The target was ribulose-phosphate 3-epimerase from the Terrabacteria group.

Target sequence: MSRIAASVLAADFGRLGEVVAESEAAGVDRFHLDVMDGHFVPNLTFGPVVIEAIRKRTDRPLDVHAMVREPERLAPDLVRAGADLLAFHLEATPHPHRLLEAIRGLGAKAGIAVNPGTPVEALADLLELTDQVLLMSVNPGFAGQRFIERTYRRLETLVRMRRDEGLGFEIAVDGGVKPENAGRLAGLGADVLVAASGLYNGRPVAENLAAYREALGDPGGALPR

Starting nanobody, numbered sequentially along the chain: QVQLVESGGGSVQAGGSLRLSCAASGNTSKIPIMGWFRQGPGKEREGVASILLEDDVSYYTDSVKGRFTISQDNAKNTIYLQMNSLKPEDTAMYFCAGLSLESASEGDYAAINYWGRGTQVTVSS

Co-folded model of the target and the binder:
């Protein structure tokens, strides 16, 4: 059963407390928190201060997605601020093996994200240390992008790699995930779907979440055989 | 539309203090986070301090912890950076920045960083 992670930066961030309370009441499984440094990606956010504010308002898992150069430098601050999982980009460090170990040593789950153009096979020697692979289905750090169709093939490749080595890491998909593609992503093996504008779009969060849940299951029929 | 205007920059001897102000105007009701960035000569812009206005929660980069304090005056839509024990390496153009979600109508997330024009801080040895 795929879980829905709520991407808070797509919401009305000026009402952060209300957004978190509404999302939690609606039944989102996790929160997804983007940290951008203006160097690895063009956009910039305020990382640790946002994480701390959200941590104070919920006990739900906080999946932090660090789109920053030299993620080693910021990782302790992000975990201290409240990250339960910290994902960094493979492309952001020459020492991803060391960083995965460091994040786990700080007491958080360690994730690794890959950009749309980076072969997922580049992760092969890291997967034993990895709690989550975050598969980007858009180019990170830009708003308003559309889902990249190549993601389905990349997801299939990751699922095969996990199966072939008997590993248990989660696969999360982030970027352009909507009810229309959620069922296919889940069917192909995505464990976590990061929902942004499909969850925060002016309609009630509970209504939008129900559309994702319907796409993931068969609410009008019996369990498939 | 939001405008950010910094003030309070100047020259000071090492060990001195300066207080920067950043006044926000326009449709400011939707700026949840403000902060300060700086760019030294030949260096990339870096974060200094930030504040989540609703919760009054602040963050500081390691190089300024204990010396700089970010604060706000909600009534004036203004944030401040009190800079104490200034060092020559604090010399930089200081920029106020604000995050708002109003600029995106479509997409998985939107992040917009409003920027001031900057105010120069020069710390002489």
């Amino acid at each position: 059963m795929s879980r829905i992670a709520a991407s808070v930066l797509a919401a009305d961030f000026g009402r952060l407390g209300e957004v978190v309370a509404e999302s939690e009441a609606a039944g989102v499984d996790r929160f997804h928190l983007d940290v951008m440094d203006g160097h690895f990606v063009p956009n910039l956010t305020f990382g640790p201060v946002v994480i701390e504010a959200i941590r104070k308002r919920t006990d739900r898992p906080l999946d932090v997605h660090a789109m920053v150069r030299e993620p080693e430098r910021l990782a302790p601050d992000l975990v201290r601020a409240g990250a339960d999982l910290l994902a960094f980009h493979l492309e952001a460090t020459p020492h991803p093996h060391r960083l995965l170990e460091a994040i786990r040593g700080l007491g958080a789950k360690a994730g690794i994200a890959v950009n749309p153009g980076t072969p997922v096979e580049a992760l092969a020697d890291l997967l034993e240390l990895t709690d989550q692979v975050l598969l980007m289905s858009v180019n990170p750090g830009f708003a308003g992008q559309r889902f990249i169709e190549r993601t389905y093939r990349r997801l299939e490749t990751l699922v095969r790699m996990r199966r072939d080595e008997g590993l248990g890491f989660e696969i999360a998909v982030d970027g352009g995930v909507k009810p229309e593609n959620a069922g296919r992503l889940a069917g192909l093996g995505a464990d976590v779907l990061v929902a942004a504008s499909g969850l925060y779009n002016g309609r009630p969060v509970a209504e939008n979440l129900a559309a994702y849940r319907e796409a993931l299951g068969d609410p009008g029929g019996a369990l498939p055989r | 539309q939001v405008q950010l205007v910094e003030s309070g920059g100047g020259s000071v001897q090492a060990g001195g203090s300066l207080r920067l102000s950043c006044a926000a105007s326009g449709n400011t009701s939707k700026i949840p986070i403000m902060g300060w960035f700086r760019q030294g000569p030949g260096k990339e812009r870096e974060g200094v301090a930030s504040i989540l206005l609703e919760d009054d929660v602040s963050y500081y980069t390691d190089s300024v912890k204990g010396r700089f304090t970010i604060s706000q005056d909600n009534a004036k839509n203004t944030i401040y950076l009190q800079m104490n024990s200034l060092k020559p390496e604090d010399t930089a153009m200081y920029f106020c920045a604000g995050l708002s979600l109003e600029s995106a109508s479509e997409g998985d997330y939107a992040a917009i960083n409003y920027w001031g024009r900057g105010t120069q801080v020069t710390v002489s040895s």

All structures were computer models, and the binding outcomes drawn from them were predictions, not measurements.

The first design combined Tyr59Met/Leu101Arg. In the binder's CDR2, Tyr59 had packed against target Pro48, Val49 and Asp77, while Leu101 in CDR3 had rested on target Asp12 and Phe13. Introduced into the starting design, the pair produced a loss in predicted binding, so the start remained the incumbent, the best design so far. Met59 no longer reached Asp77, and Arg101 formed a salt bridge with Asp12 but left Phe13. The new charge pair may not have repaid the lost packing, though neither mutation could be blamed individually.

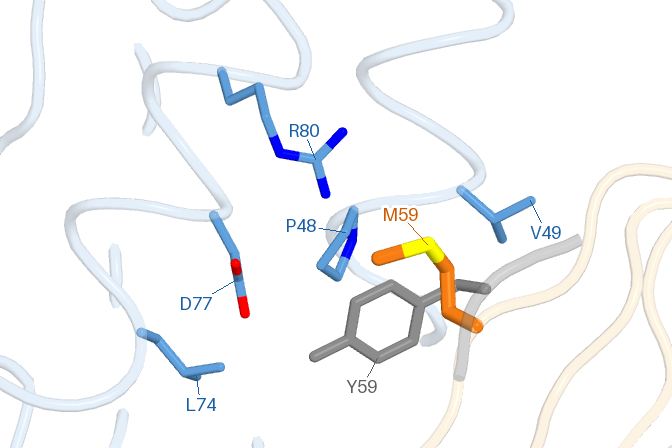
Tyr59Met near target Pro48, Val49 and Asp77, with the old side chain gray, the new one orange and target residues blue. These views use one predicted model apiece and draw its polar contacts as dashes; some don't hold up in repeat predictions, and the text doesn't count them.

Asp108Thr changed a CDR3 residue that had only grazed target Ala10, Gly144 and Ser197. It had no clear effect on modelled binding and was not kept. Threonine retained a faint contact with Gly144, and binder Pro32 slipped off target Gly14. The aspartate had probably contributed little in this pose.

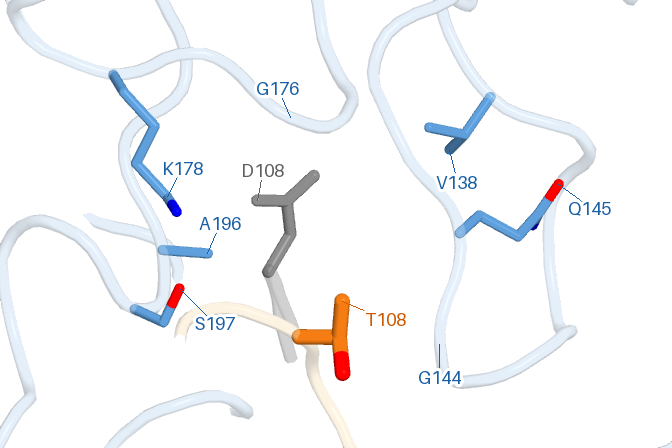
Asp108Thr with target Gly144, Ala196 and Ser197.

Leu99Lys placed a charge in CDR3 where leucine had packed on target Phe13 and Phe46. The design was predicted to perform like the incumbent, which stayed. Lysine touched both rings, and binder Glu106 gained a hydrogen bond to target Ser197. A lysine's long hydrocarbon stem can stand in for an aliphatic side chain, which may explain the tolerance.

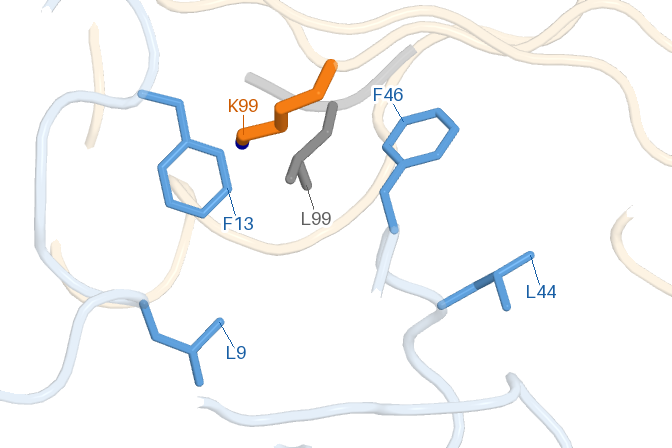
Leu99Lys with target Leu9, Phe13, Leu44 and Phe46.

Tyr59Phe removed the hydroxyl from the ring that lay against target Pro48, Val49 and Asp77. It produced no net change in computed binding, and tyrosine was retained. Phenylalanine preserved the same packing, suggesting that the ring mattered more than its hydroxyl at this stage.

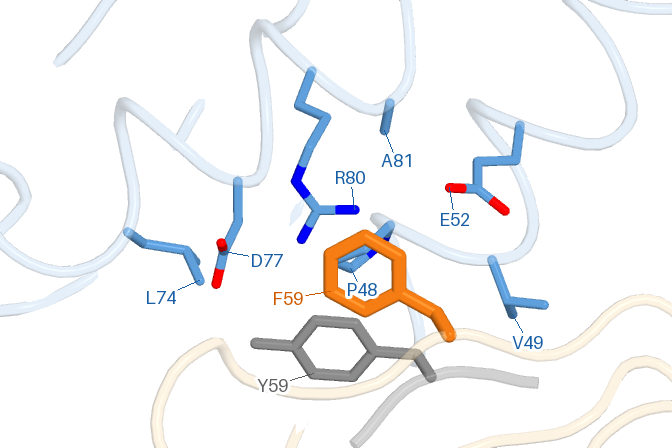
Tyr59Phe with target Pro48, Val49 and Asp77.

Glu54Ser shortened a CDR2 residue that had brushed target Gly14 and Arg15. The prediction was favorable, and this design became the incumbent. Ser54 made no steady contact with the target, while binder Pro32 lost target Gly14 and binder Tyr109 lost target Leu9. These contacts did not explain the gain.

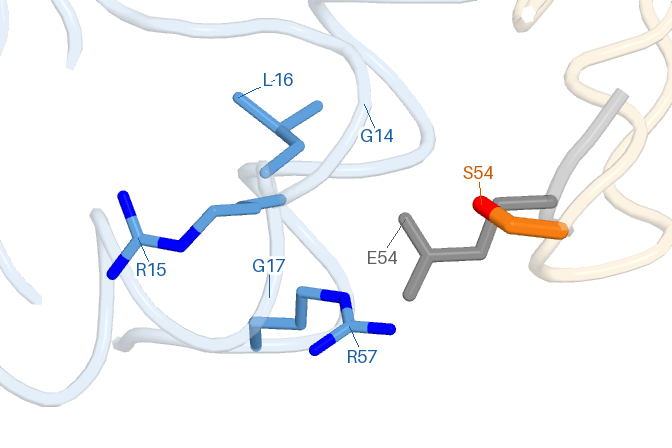
Glu54Ser with target Gly14, Arg15 and Arg57.

Ala111Gly removed the CDR3 methyl group that had packed on target Asn43. The design underperformed the incumbent in predicted binding and was dropped. Glycine only skimmed target Asn43, Leu44 and Thr45, although binder Tyr109 regained target Leu9. Losing the side chain probably cost packing, and glycine may also have loosened the loop.

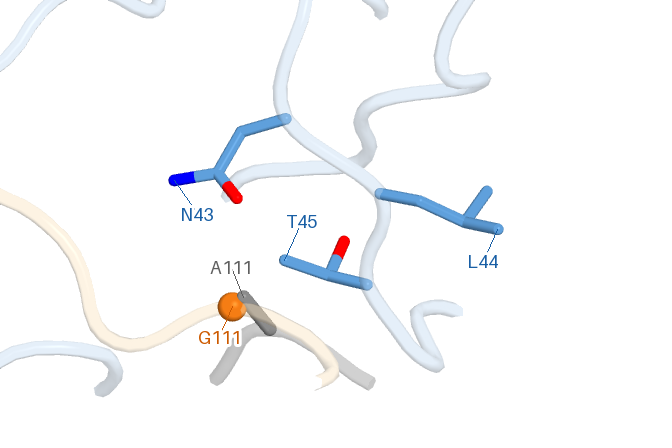
Ala111Gly with target Asn43, Leu44 and Thr45.

Val57Ile/Tyr109Val altered both CDR2, where Val57 had touched target Val49 and Ala53, and CDR3, where Tyr109 had touched target Ala10 and Ala11. Together the mutations left modelled binding about the same, and neither was carried forward. Ile57 kept the same partners, whereas Val109 held only Ala10. Either both changes were mild or their effects cancelled.

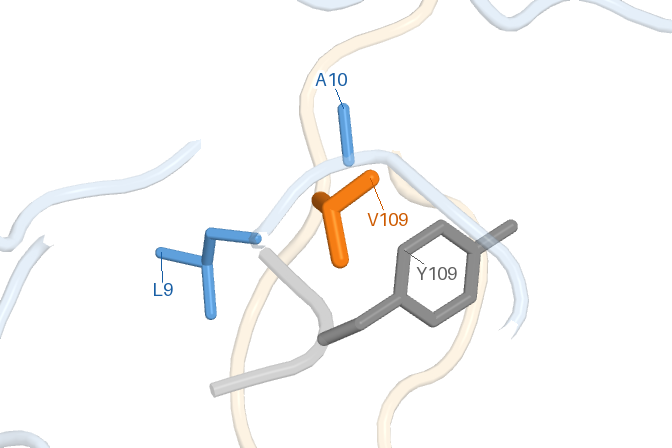
Tyr109Val near target Leu9 and Ala10, with the old binder laid onto the new pose.

Ser50Ala took the hydroxyl off a CDR2 residue nestled against target Phe46 and Val49. The computed effect on binding was neutral, so serine stayed. Alanine contacted the same residues, which suggested that a small side chain served here whether or not it was polar.

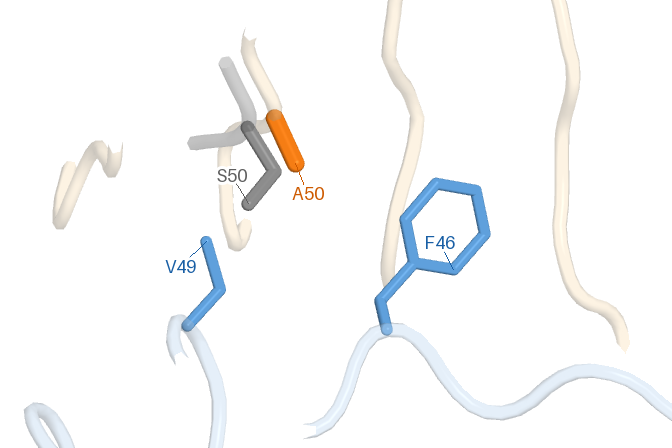
Ser50Ala with target Phe46 and Val49.

Pro32Val/Ser58Thr paired a change in CDR1, where proline had packed on target Phe13, with one in CDR2, where serine had lightly touched target Val49 and Glu52. The design was predicted to outperform the incumbent and replaced it. Both new residues kept the old contacts, but their surroundings adjusted. Binder Ile33 moved from target Phe13 to Val49, binder Leu52 picked up Phe13, and binder Asp108 came near the like-charged target Asp174. Replacing a rigid proline may have let CDR1 settle differently, but the credit belonged to the pair.

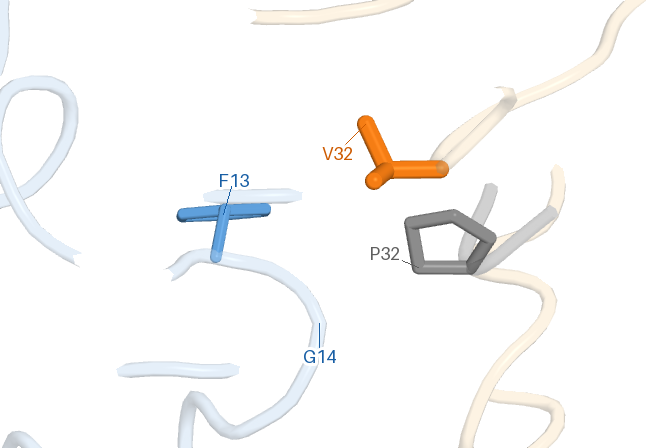
Pro32Val with target Phe13 and Gly14.

Val57Leu/Leu101Ser came next. In the incumbent, Val57 had lain along target helix residues Val49, Glu52, Ala53 and Lys56, and Leu101 had packed on target Leu9 and Phe13. The pair produced a gain in predicted binding and was adopted. The pose shifted, with Leu57 keeping its helix contacts and Ser101 merely grazing target Asp12, Phe13 and Gly14. Binder Ile33 and Leu99 now met Phe13 as Leu52 left it, and binder Glu44 packed on target His39. Binder Tyr109 lost its contact with target Leu9 and a hydrogen bond to target Asp34. The benefit may have come from this reseating, and it could not be assigned to either mutation alone.

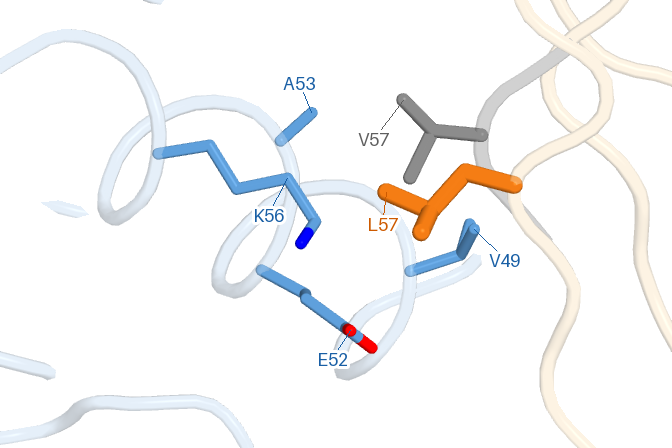
Val57Leu with target Val49, Glu52, Ala53 and Lys56.

Tyr59Arg/Ile112Gly replaced two well-connected residues. Tyr59 had packed on target Pro48, Val49 and Asp77, and by now also hydrogen-bonded to Asp77. Ile112 in CDR3 had packed on target Leu44, Thr45 and Phe46, with a hydrogen bond between its backbone and that of Leu44. The prediction was strongly unfavorable, and the incumbent stood. Arg59 formed salt bridges with target Glu52 and Asp77, but Gly112 had no lasting contact, the pose moved, and binder Leu99 left target Phe13. Losing the isoleucine's hold was a plausible cause, although the arginine could also have contributed.

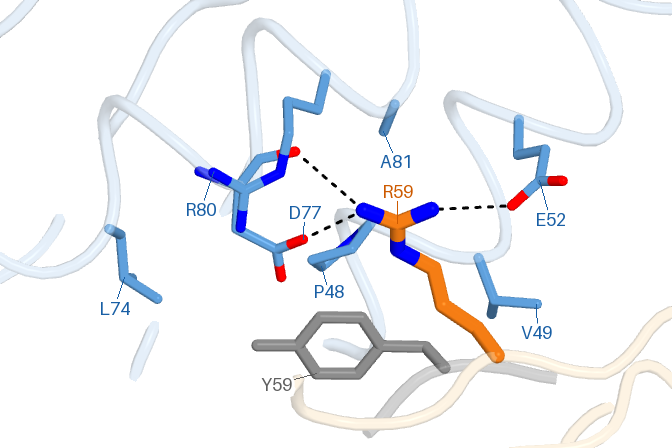
Tyr59Arg with target Pro48, Val49, Glu52 and Asp77.

Ala110Leu/Ile112Asp enlarged a CDR3 alanine that had packed on target Leu9 and put a charge in place of the isoleucine on target Leu44, Thr45 and Phe46. The design underperformed the incumbent in modelled binding and was set aside. In a shifted pose, Leu110 only brushed target Ala143, and Asp112 made no steady contact. Binder Glu46 gained a salt bridge with target Arg73, but binder Ile33 lost target Phe13. A carboxylate was probably ill suited to this largely nonpolar patch, though the two mutations were not separated.

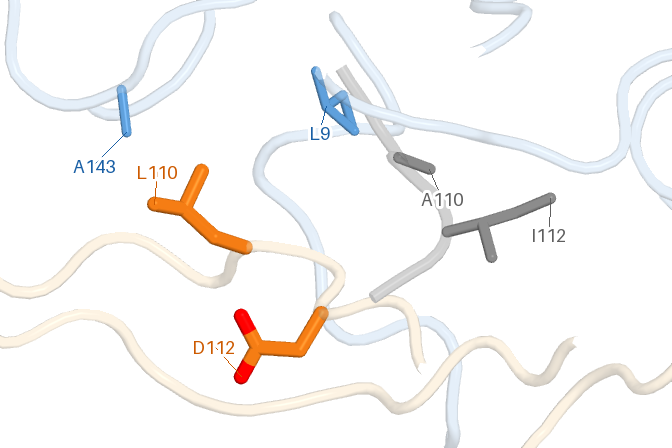
Ala110Leu/Ile112Asp near target Leu9 and Ala143, with the old binder laid onto the new pose.

Ile112Met changed only the residue that had packed on target Leu44, Thr45 and Phe46 and bonded to the Leu44 backbone. It produced a large loss in predicted binding and was discarded. Methionine had no stable contact with the target, and binder Ala110 and Ala111 came away from target Leu9 and Asn43, respectively. Binder Asn113 gained a hydrogen bond to the backbone of Leu44, and binder Ser101 one to that of Phe13, without making up the loss. Since glycine, aspartate and methionine all disengaged, isoleucine's branched shape, and not hydrophobicity alone, probably held this stretch of CDR3 in place.

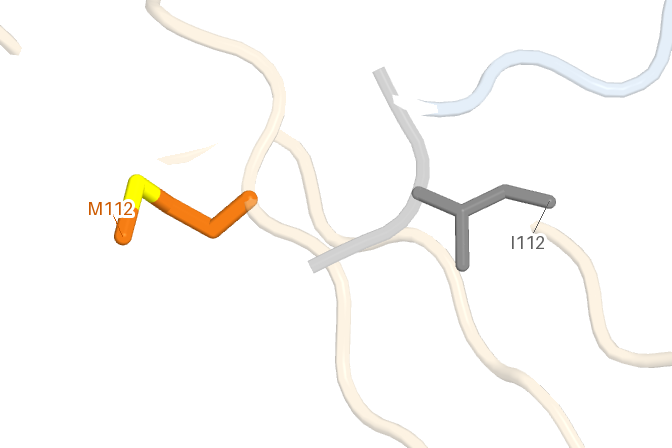
Ile112Met, with the old binder laid onto the new pose and no target residue close enough to be drawn.

Ala111His put a polar ring where alanine had touched target Asn43. The computed effect on binding was favorable, and the design became the incumbent. As the pose shifted, His111 hydrogen-bonded to the backbones of target Leu9 and Ala11, packed on Leu9 and Phe13, and bonded to Asn43 through its own backbone. Binder Val32 and Leu99 gained target Gly14 and Thr45, respectively, while binder Ile33 lost Phe13 and binder Ala110 lost Leu9. Histidine apparently bridged two target segments that alanine could not span, a reading consistent with the earlier decline on shrinking this residue to glycine.

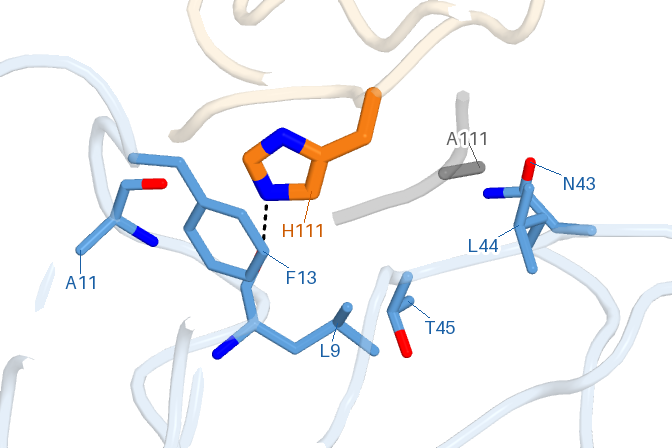
Ala111His with target Leu9, Ala11, Phe13 and Asn43.

Ile33Asn made a CDR1 residue polar where it had packed on target Phe46 and Val49. The design was predicted to fall far below the incumbent, so isoleucine stayed. Asn33 kept Phe46 but lost Val49. An amide in this nonpolar spot probably gave up water without finding a hydrogen-bonding partner.

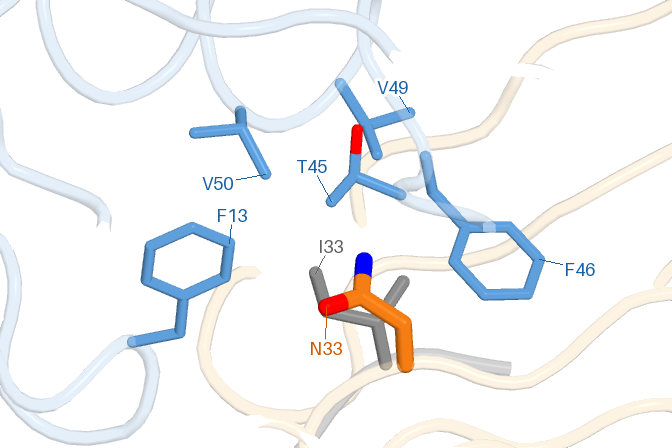
Ile33Asn with target Phe13, Phe46 and Val49.

The best design overall carried Pro32Val/Glu54Ser/Val57Leu/Ser58Thr/Leu101Ser/Ala111His. It was predicted to bind far better than the start, and its interface was modelled with confidence.

Final sequence: QVQLVESGGGSVQAGGSLRLSCAASGNTSKIVIMGWFRQGPGKEREGVASILLSDDLTYYTDSVKGRFTISQDNAKNTIYLQMNSLKPEDTAMYFCAGLSSESASEGDYAHINYWGRGTQVTVSS

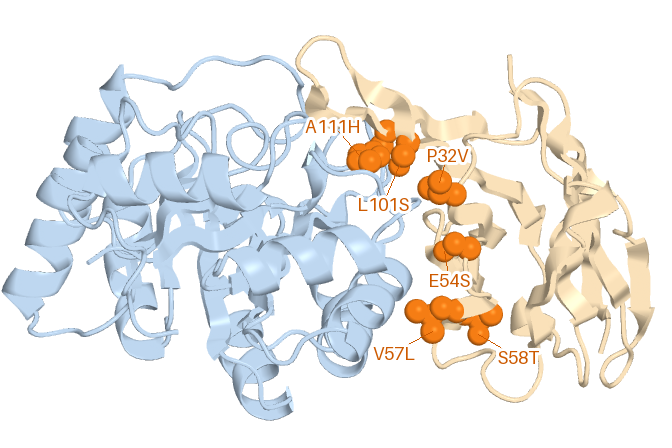
The final complex, with the target pale blue, the binder pale orange and side chains that differ from the start shown as orange spheres.

Taken together, the predictions favored nonpolar cover for target Phe13, Leu44, Phe46 and Val49, supplied by binder Val32, Ile33 and Leu99 with framework Phe37 and Trp115. They favored an aromatic ring at binder position 59 against target Pro48 and Val49, and an aliphatic residue at 57 along the same helix. A small residue sufficed at 50, and serine was preferred to glutamate at 54. In CDR3, they favored histidine at 111, able both to pack and to hydrogen-bond to the target backbone. Isoleucine was best retained at 112, although in the final pose it was neighboring Asn113 that contacted target Leu44.

The changes to avoid were a polar amide at binder position 33, glycine at 111 and the replacements tried for Ile112, even hydrophobic methionine. Salt bridges from binder Glu44 to target Arg69 and from binder Asp55 to target Arg57 were present at both start and finish, but new ones never rescued a design that had lost packing. The predictions favored preserving the nonpolar fit first and adding hydrogen bonds that came with packing of their own.